# A nanobody against a DUF4168 domain-containing protein

A helical tyrosine, flanked by leucines and a phenylalanine, marked the site on this DUF4168 domain-containing protein from Flavobacteriia. All structures and outcomes here were computed, so they are plausible predictions that no experiment has checked.

Target: MKTIKSLVVLLGIFAFSQINAQEVTDYDLQNFARAYKEMLQLNNKAQKEMAQIISKEGMDLEVYHAINESKNSDYEPDVPKSEFTKYEEIQPEIEKVQNKLEQEVEKAYSKHDLSKQDYKAIAERVKQDQLLQIKLEKILSQI

Starting nanobody: EVQLVESGGGVVQPGGSLRLSCVASRILFLLGQIAWYRQTPGNQRDWLATINNDGDTLYADSVKGRFTVSRDNAKNTVYLQMNSLRPEDTALYYCRDDFFGYWGQGTLVTVSS

The two are predicted to dock like this:
Amino acid sequence: MKTIKSLVVLLGIFAFSQINAQEVTDYDLQNFARAYKEMLQLNNKAQKEMAQIISKEGMDLEVYHAINESKNSDYEPDVPKSEFTKYEEIQPEIEKVQNKLEQEVEKAYSKHDLSKQDYKAIAERVKQDQLLQIKLEKILSQI
Amino acid sequence: EVQLVESGGGVVQPGGSLRLSCVASRILFLLGQIAWYRQTPGNQRDWLATINNDGDTLYADSVKGRFTVSRDNAKNTVYLQMNSLRPEDTALYYCRDDFFGYWGQGTLVTVSS
Repeated sequence: MKTIKSLVVLLGIFAFSQINAQEVTDYDLQNFARAYKEMLQLNNKAQKEMAQIISKEGMDLEVYHAINESKNSDYEPDVPKSEFTKYEEIQPEIEKVQNKLEQEVEKAYSKHDLSKQDYKAIAERVKQDQLLQIKLEKILSQI
Repeated sequence: EVQLVESGGGVVQPGGSLRLSCVASRILFLLGQIAWYRQTPGNQRDWLATINNDGDTLYADSVKGRFTVSRDNAKNTVYLQMNSLRPEDTALYYCRDDFFGYWGQGTLVTVSS
């Protein structure tokens, strides 16, 4: 289940079927940690911008979230029809913020010597490997 | 083991207060974004609040002003302070990590006279 899908781009959602054999060096893990910290800051900025767009159109964040999540499920939110209209009306502005974030995130990957694919592969390995989690924890505490 | 554990649920009268805790493993806490949700029977989990690792917060409008999310980095814990509780706040409350997508098992809050 996605939270506010438009507000969250880089967090560790993966569907990797082909990269599970990749070695993760200490250098890779350090670059991953630095990219993650930068992407987190970018995501937080975008999240605030989207929240402002939603509020300016007179829409509650929780109503936006409910409609947005219904796009990925069979659930129909119990909200007025006018809220669906507001949701659709703000999508061009939301998409502009999302596109800007996506461009900034791509720059953050390459700044830290990672492809998007490498980043996702490292995240999946960290999820599955307790030693990598311990190493990453130490790195994140120091940067 | 990567885990999230909620606690602090209970029975409270309308107008009362309750503080929920979400204890996270160190890695989840350091990776940053933890959110609170609640669920009533037959419905999807509803988002309530998010706190990121630098302490910035977002709230659902229905709880803004009544609920406060905070974090204690020394204890790897995120709190949800719930004030002015209403019967409609009765639900199973979950914390969730946005990096790996883990959920806690939930803690029940009942608001009734």

Numbering runs sequentially along each chain, without an antibody scheme. The tyrosine, target Tyr36, met the binder's Leu31 from CDR1 and Phe99 from CDR3. CDR1 also reached target Glu137, CDR3 lay against target Lys127, and the framework covered target Leu61, Glu62 and His65. Each candidate was built on, and compared with, the best design so far, called the reference.

## 1. L31W/F99S

With L31W/F99S, the binder was predicted to grip the target far worse. No reliable pose remained. Both original side chains had rested on target Tyr36; tryptophan may have crowded that surface while serine left it uncovered, but their effects could not be separated.

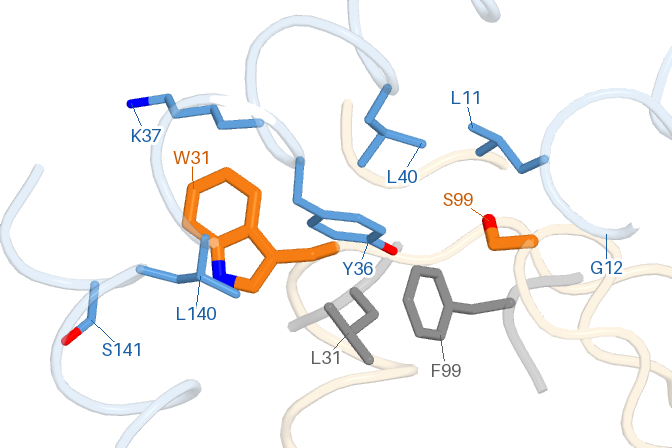
L31W and F99S near target Leu11, Tyr36 and Leu140, with old side chains gray, new ones orange and target residues blue. Dashes in these pictures mark polar contacts in a single prediction; the text follows the consensus of the predictions, so the two can differ.

## 2. I34M/D54N

Against the reference, I34M/D54N gave far weaker predicted binding. Binder Ile34 in CDR1 had made no consistent contact, and Asp54 in CDR2 had only grazed target Asn44. The contacts did not explain why the nanobody could no longer be placed with confidence.

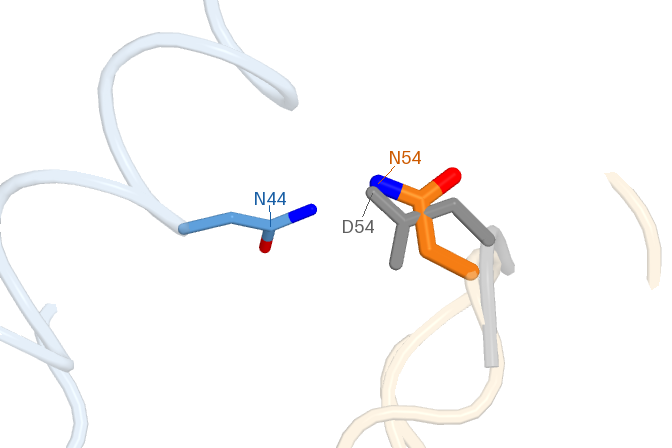
D54N beside target Asn44.

## 3. L31S/L58G/Y102L

The computed effect of L31S/L58G/Y102L on binding was a large reduction. Binder Leu31 had covered target Tyr36, Leu136 and Leu140, while Leu58 in CDR2 met target Gln47 and Tyr102 in CDR3 met target Lys127. Trimming all three loops probably removed too much packing to define a pose.

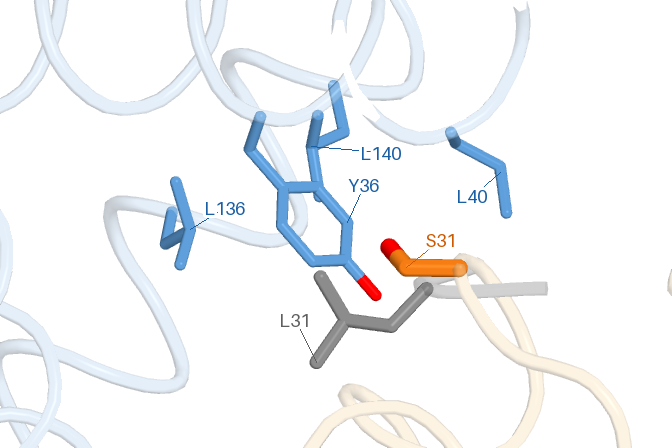
L31S among target Tyr36, Leu40, Leu136 and Leu140.

## 4. L30K/D54S

With L30K/D54S, the modelled grip was about the same, and the reference stayed. Binder Lys30 traded leucine's packing on target Glu137 for a salt bridge, while Ser54 only brushed target Gln41 and Asn44. The charge pair may have repaid little more than the cost of shedding water.

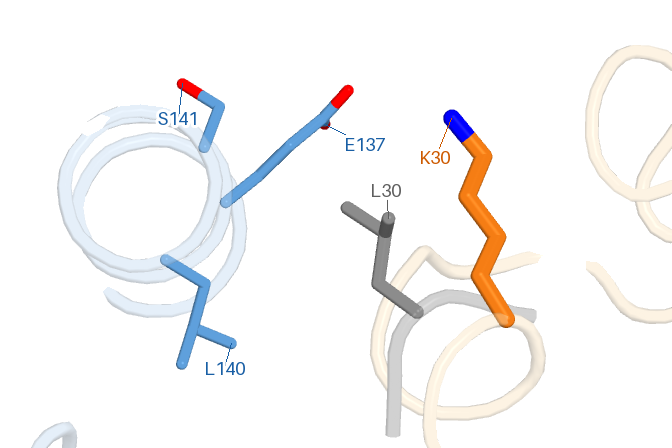
L30K near target Glu137 and Leu140.

## 5. R26Y/L30Y/F99P

Compared with the reference, R26Y/L30Y/F99P was predicted to bind far more weakly. No convincing pose emerged. Tyrosine could not reproduce binder Arg26's salt bridge to target Glu137. Proline lacked both the aromatic ring and the backbone NH of binder Phe99, which had packed against target Tyr36 and made a main-chain hydrogen bond with target Gly12. Any of the replacements could have contributed.

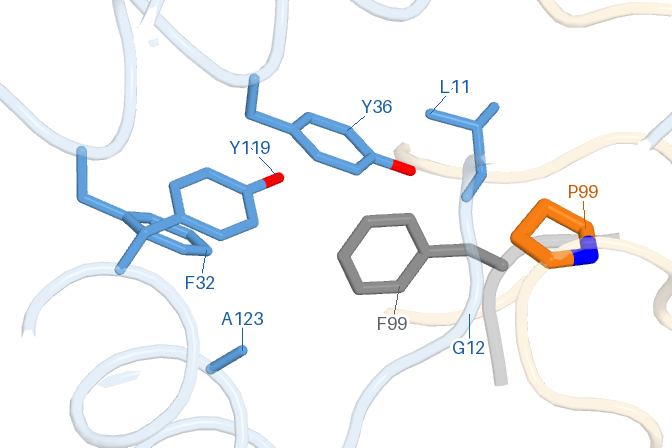
F99P near target Gly12, Phe32 and Tyr36.

## 6. I34N

The predicted effect of I34N was an improvement, making this the new reference. Neither side chain held a steady contact with the target. Elsewhere, binder Leu31 gained target Phe32, binder Val2 reached target Lys127, and binder Tyr102 switched from packing against that lysine to hydrogen bonding with it. The benefit was presumably indirect, perhaps through the seating of the loops.

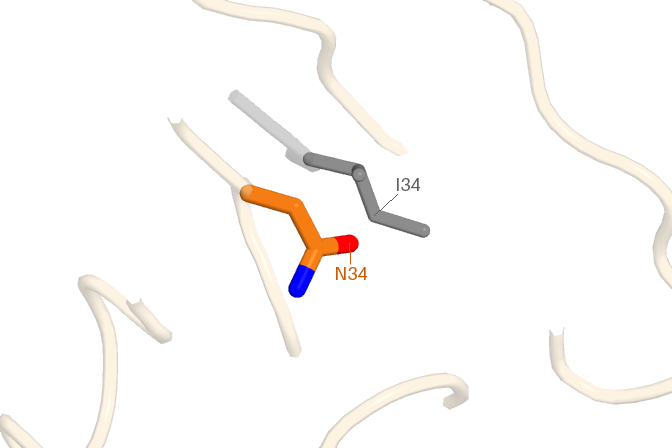
I34N, with no target residue close enough to draw.

## 7. D54W

With D54W, the binder was expected to hold the target far less well. In the reference, binder Asp54 had hydrogen-bonded to target Gln41. Tryptophan instead lay against target Leu40 and Gln41, and binder Phe100 lost target Ala123. The added bulk apparently did not compensate.

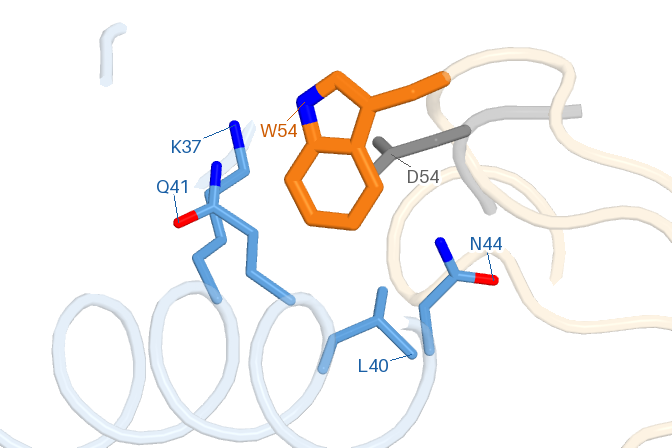
D54W near target Leu40, Gln41 and Asn44.

## 8. R26E/G32A

Set against the reference, R26E/G32A was far weaker in the prediction. Reversing the charge at binder position 26 removed the salt bridge to target Glu137, and the glutamate lay by target Lys127 in a shifted pose. Binder Ala32 scarcely reached target Leu40, and binder Leu31 lost target Phe32. Charge repulsion was a plausible cause, though not isolated.

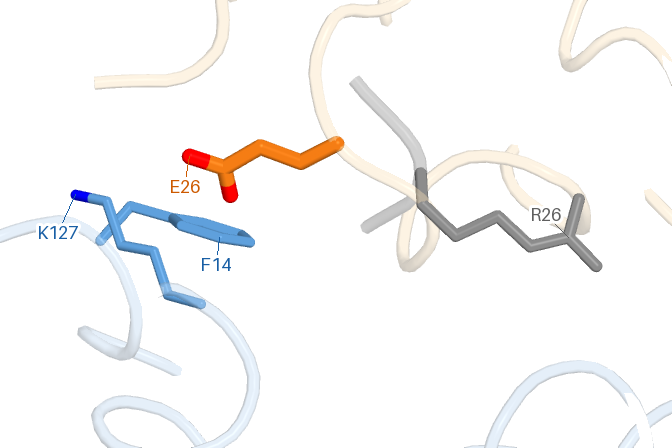
R26E near target Phe14 and Lys127, with the old binder laid onto the new pose.

## 9. L31Q/L58I

The effect of L31Q/L58I on modelled binding was a reduction. Binder Leu31 had contacted target Phe32, Tyr36 and Leu136, with its backbone hydrogen-bonded to the tyrosine. The pose moved, leaving Gln31 on target Leu140 and Ile58 on target Leu61. A polar amide probably suited the hydrophobic patch poorly.

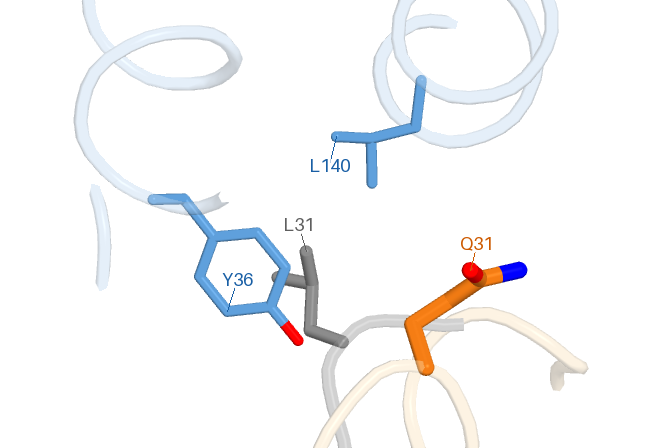
L31Q near target Tyr36 and Leu140, with the old binder superimposed on the new pose.

## 10. L58D

With L58D, the predicted grip was far worse. Binder Leu58 had only skimmed target Gln47 and Ala51, yet aspartate left no dependable pose. A charge may have been costly so near the nonpolar target residues Ala51 and Leu61.

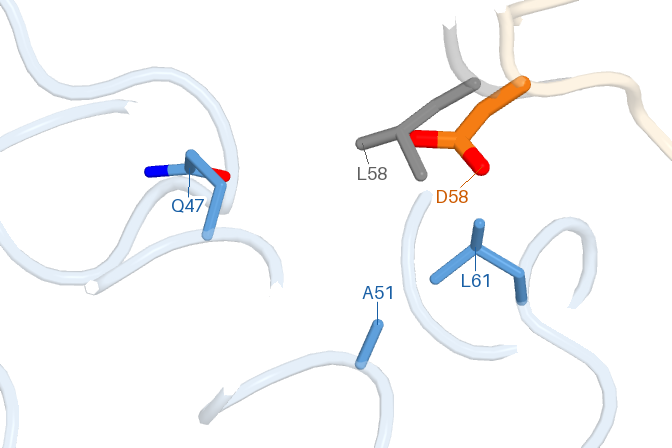
L58D near target Gln47, Ala51 and Leu61.

## 11. L30R

Relative to the reference, L30R gave far weaker computed binding. Binder Arg30 formed a salt bridge with target Glu137, but binder Val2, Ile27 and Leu31 lost their packing on target Lys127, Val126 and Phe32, respectively. The earlier lysine candidate had made the same bridge without net gain, so the surrounding packing seemed to matter more.

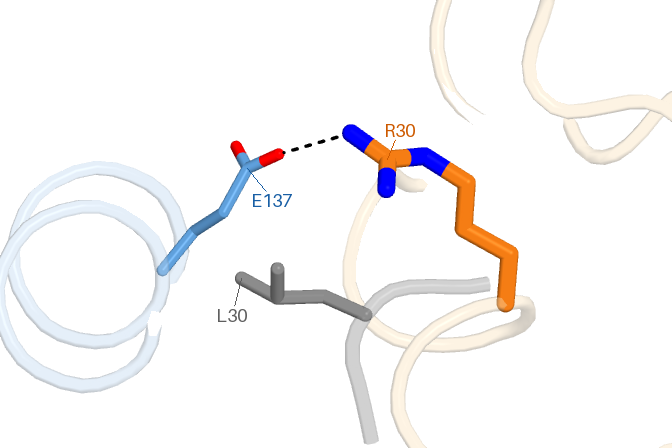
L30R beside target Glu137, with the old binder laid onto the new pose.

## 12. N53R/G101D

The predicted effect of N53R/G101D was an improvement, and both replacements were carried forward. Binder Arg53 exchanged asparagine's hydrogen bond to target Tyr36 for packing on that ring and target Leu40, despite the like charge of target Lys37 nearby. Binder Asp101 reached target Phe14, where glycine had made no steady contact. Either addition could have outweighed the lost salt bridge between binder Asp56 and target Lys48.

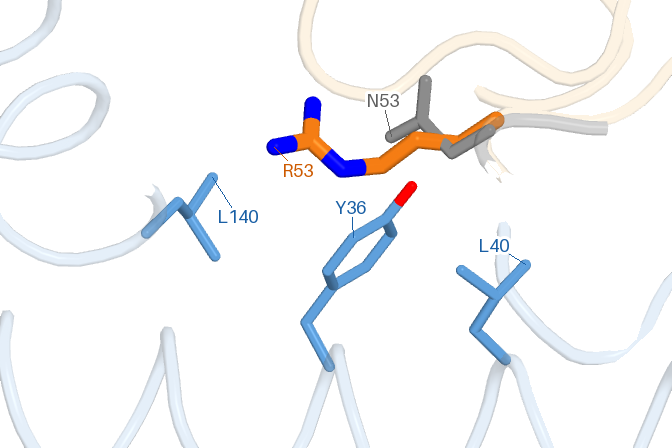
N53R near target Tyr36, Leu40 and Leu140.

## 13. Q33F/R96L/D101T

With Q33F/R96L/D101T, the binder was modelled as gripping far worse. Its placement became uncertain. Binder Arg96 had hydrogen-bonded to the backbone of target Ile4, which a leucine side chain cannot do. Enlarging the lightly engaged binder Gln33, or disturbing Asp101's contact with target Phe14, may also have hurt.

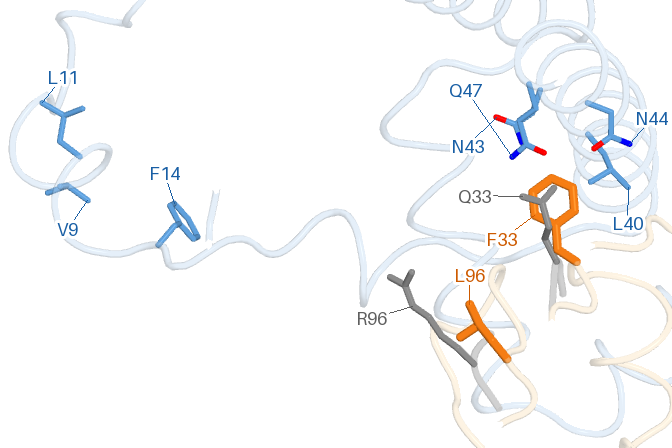
Q33F and R96L near target Leu11, Phe14 and Asn43.

## 14. Q33W

Against the reference, Q33W was predicted to be far weaker. Binder Gln33 had only brushed the target, whereas tryptophan pressed against target Val8, Leu40 and Asn43. Binder Tyr37 lost its hydrogen bond to target Glu69. These changes hardly explained so large a drop, although a big ring may have fitted poorly here.

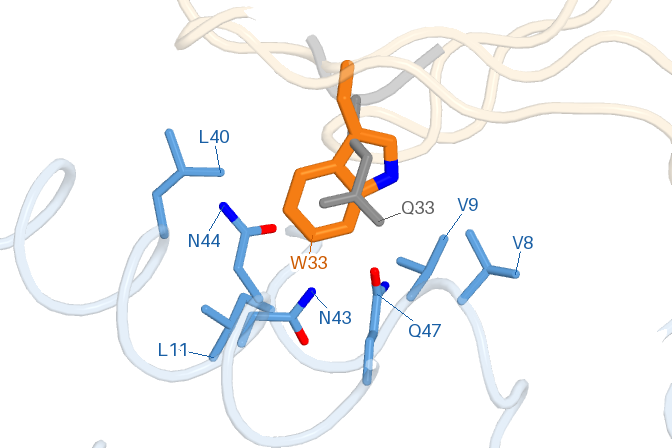
Q33W among target Val8, Leu40 and Asn43.

## 15. I27T/D98T/Y102D

The computed effect of I27T/D98T/Y102D was a large reduction in binding. Binder Ile27 had lain against target Val126, Lys127 and Gln133; in a displaced pose, threonine met target Gln133 and Glu137. Binder Thr98 and Asp102 found no stable partners, and Tyr102's hydrogen bond to target Lys127 was gone. Releasing that lysine from both loops probably contributed.

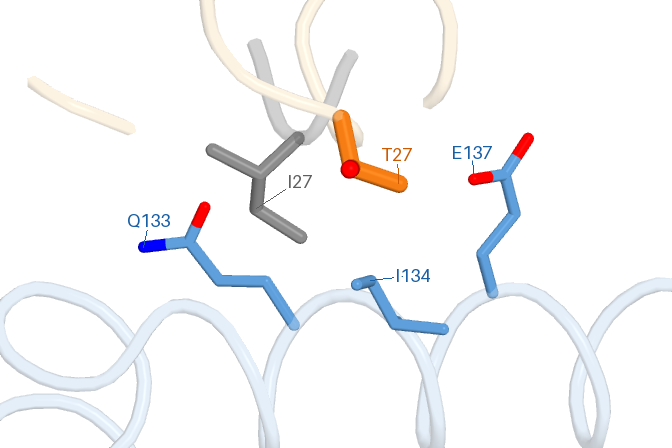
I27T near target Gln133 and Glu137, with the old binder superimposed on the new pose.

## 16. L30I/D98G/F100Y

With L30I/D98G/F100Y, the predicted grip was better, and this became the reference. Binder Tyr100 kept phenylalanine's packing on target Ala123 and Lys127 and added a hydrogen bond to the Ala123 backbone. Binder Ile30 kept target Glu137 but gave up Leu136 and Leu140, while binder position 98 remained marginal. The new hydroxyl offered an appealing explanation, but was not tested alone.

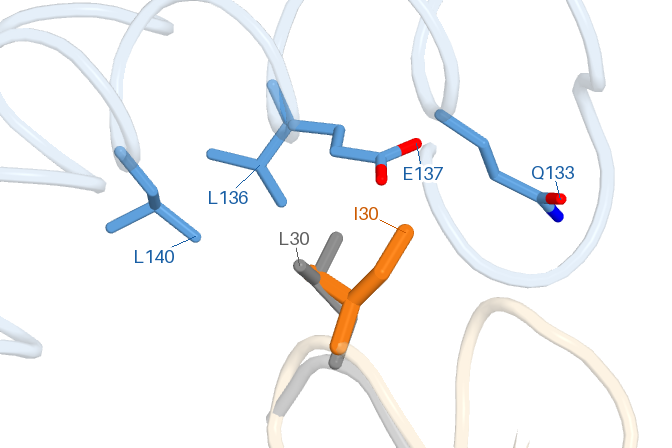
L30I near target Leu136, Glu137 and Leu140.

## 17. F99Y

Compared with the reference, F99Y gave weaker predicted binding. Binder Tyr99 retained target Ile13 and Tyr36, gained Leu11 and hydrogen-bonded to target Tyr119, but lost phenylalanine's packing on Tyr119 and Ala123. Accommodating the hydroxyl apparently cost more than its bond returned.

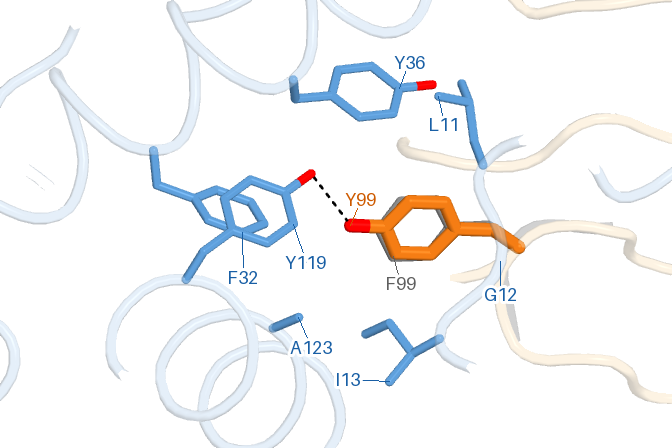
F99Y among target Ile13, Tyr36, Tyr119 and Ala123.

## What this target wants from a binder

The best design was candidate 16, carrying L30I/I34N/N53R/D98G/F100Y/G101D. It was predicted to bind far better than the start, with a confidently modelled interface.

Final nanobody: EVQLVESGGGVVQPGGSLRLSCVASRILFILGQNAWYRQTPGNQRDWLATINRDGDTLYADSVKGRFTVSRDNAKNTVYLQMNSLRPEDTALYYCRDGFYDYWGQGTLVTVSS

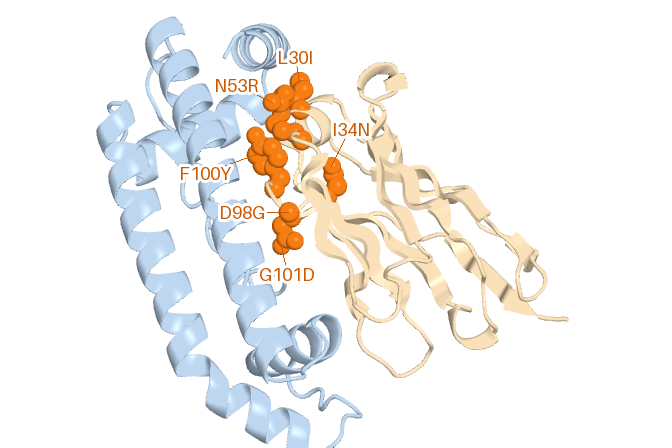
The final complex, with the target pale blue, the binder pale orange and side chains that differ from the start as orange spheres.

The predictions favored hydrophobic cover around target Tyr36, supplied by binder Leu31 and Phe99, each also secured by a backbone hydrogen bond. Every candidate that altered either fared worse. Around that core, they favored binder Arg26 paired with target Glu137, and binder Ile27 with aromatic residues at 100 and 102 around target Lys127. The framework contacts, including binder Tyr37 and Trp47 on target His65, were never tested by replacement.

Among the binder's gains, only Asn34 was isolated, and it seemed to act indirectly. Arg53 lying across target Tyr36 and Tyr100 bonded to the target backbone were favored as parts of combinations.

On the binder, the predictions argued against tryptophan at 33 or 54, aspartate at 58, arginine at 30 and tyrosine at 99. Overall, they favored preserving the packing around target Tyr36 and Lys127 over adding bulk or a polar bond at its expense.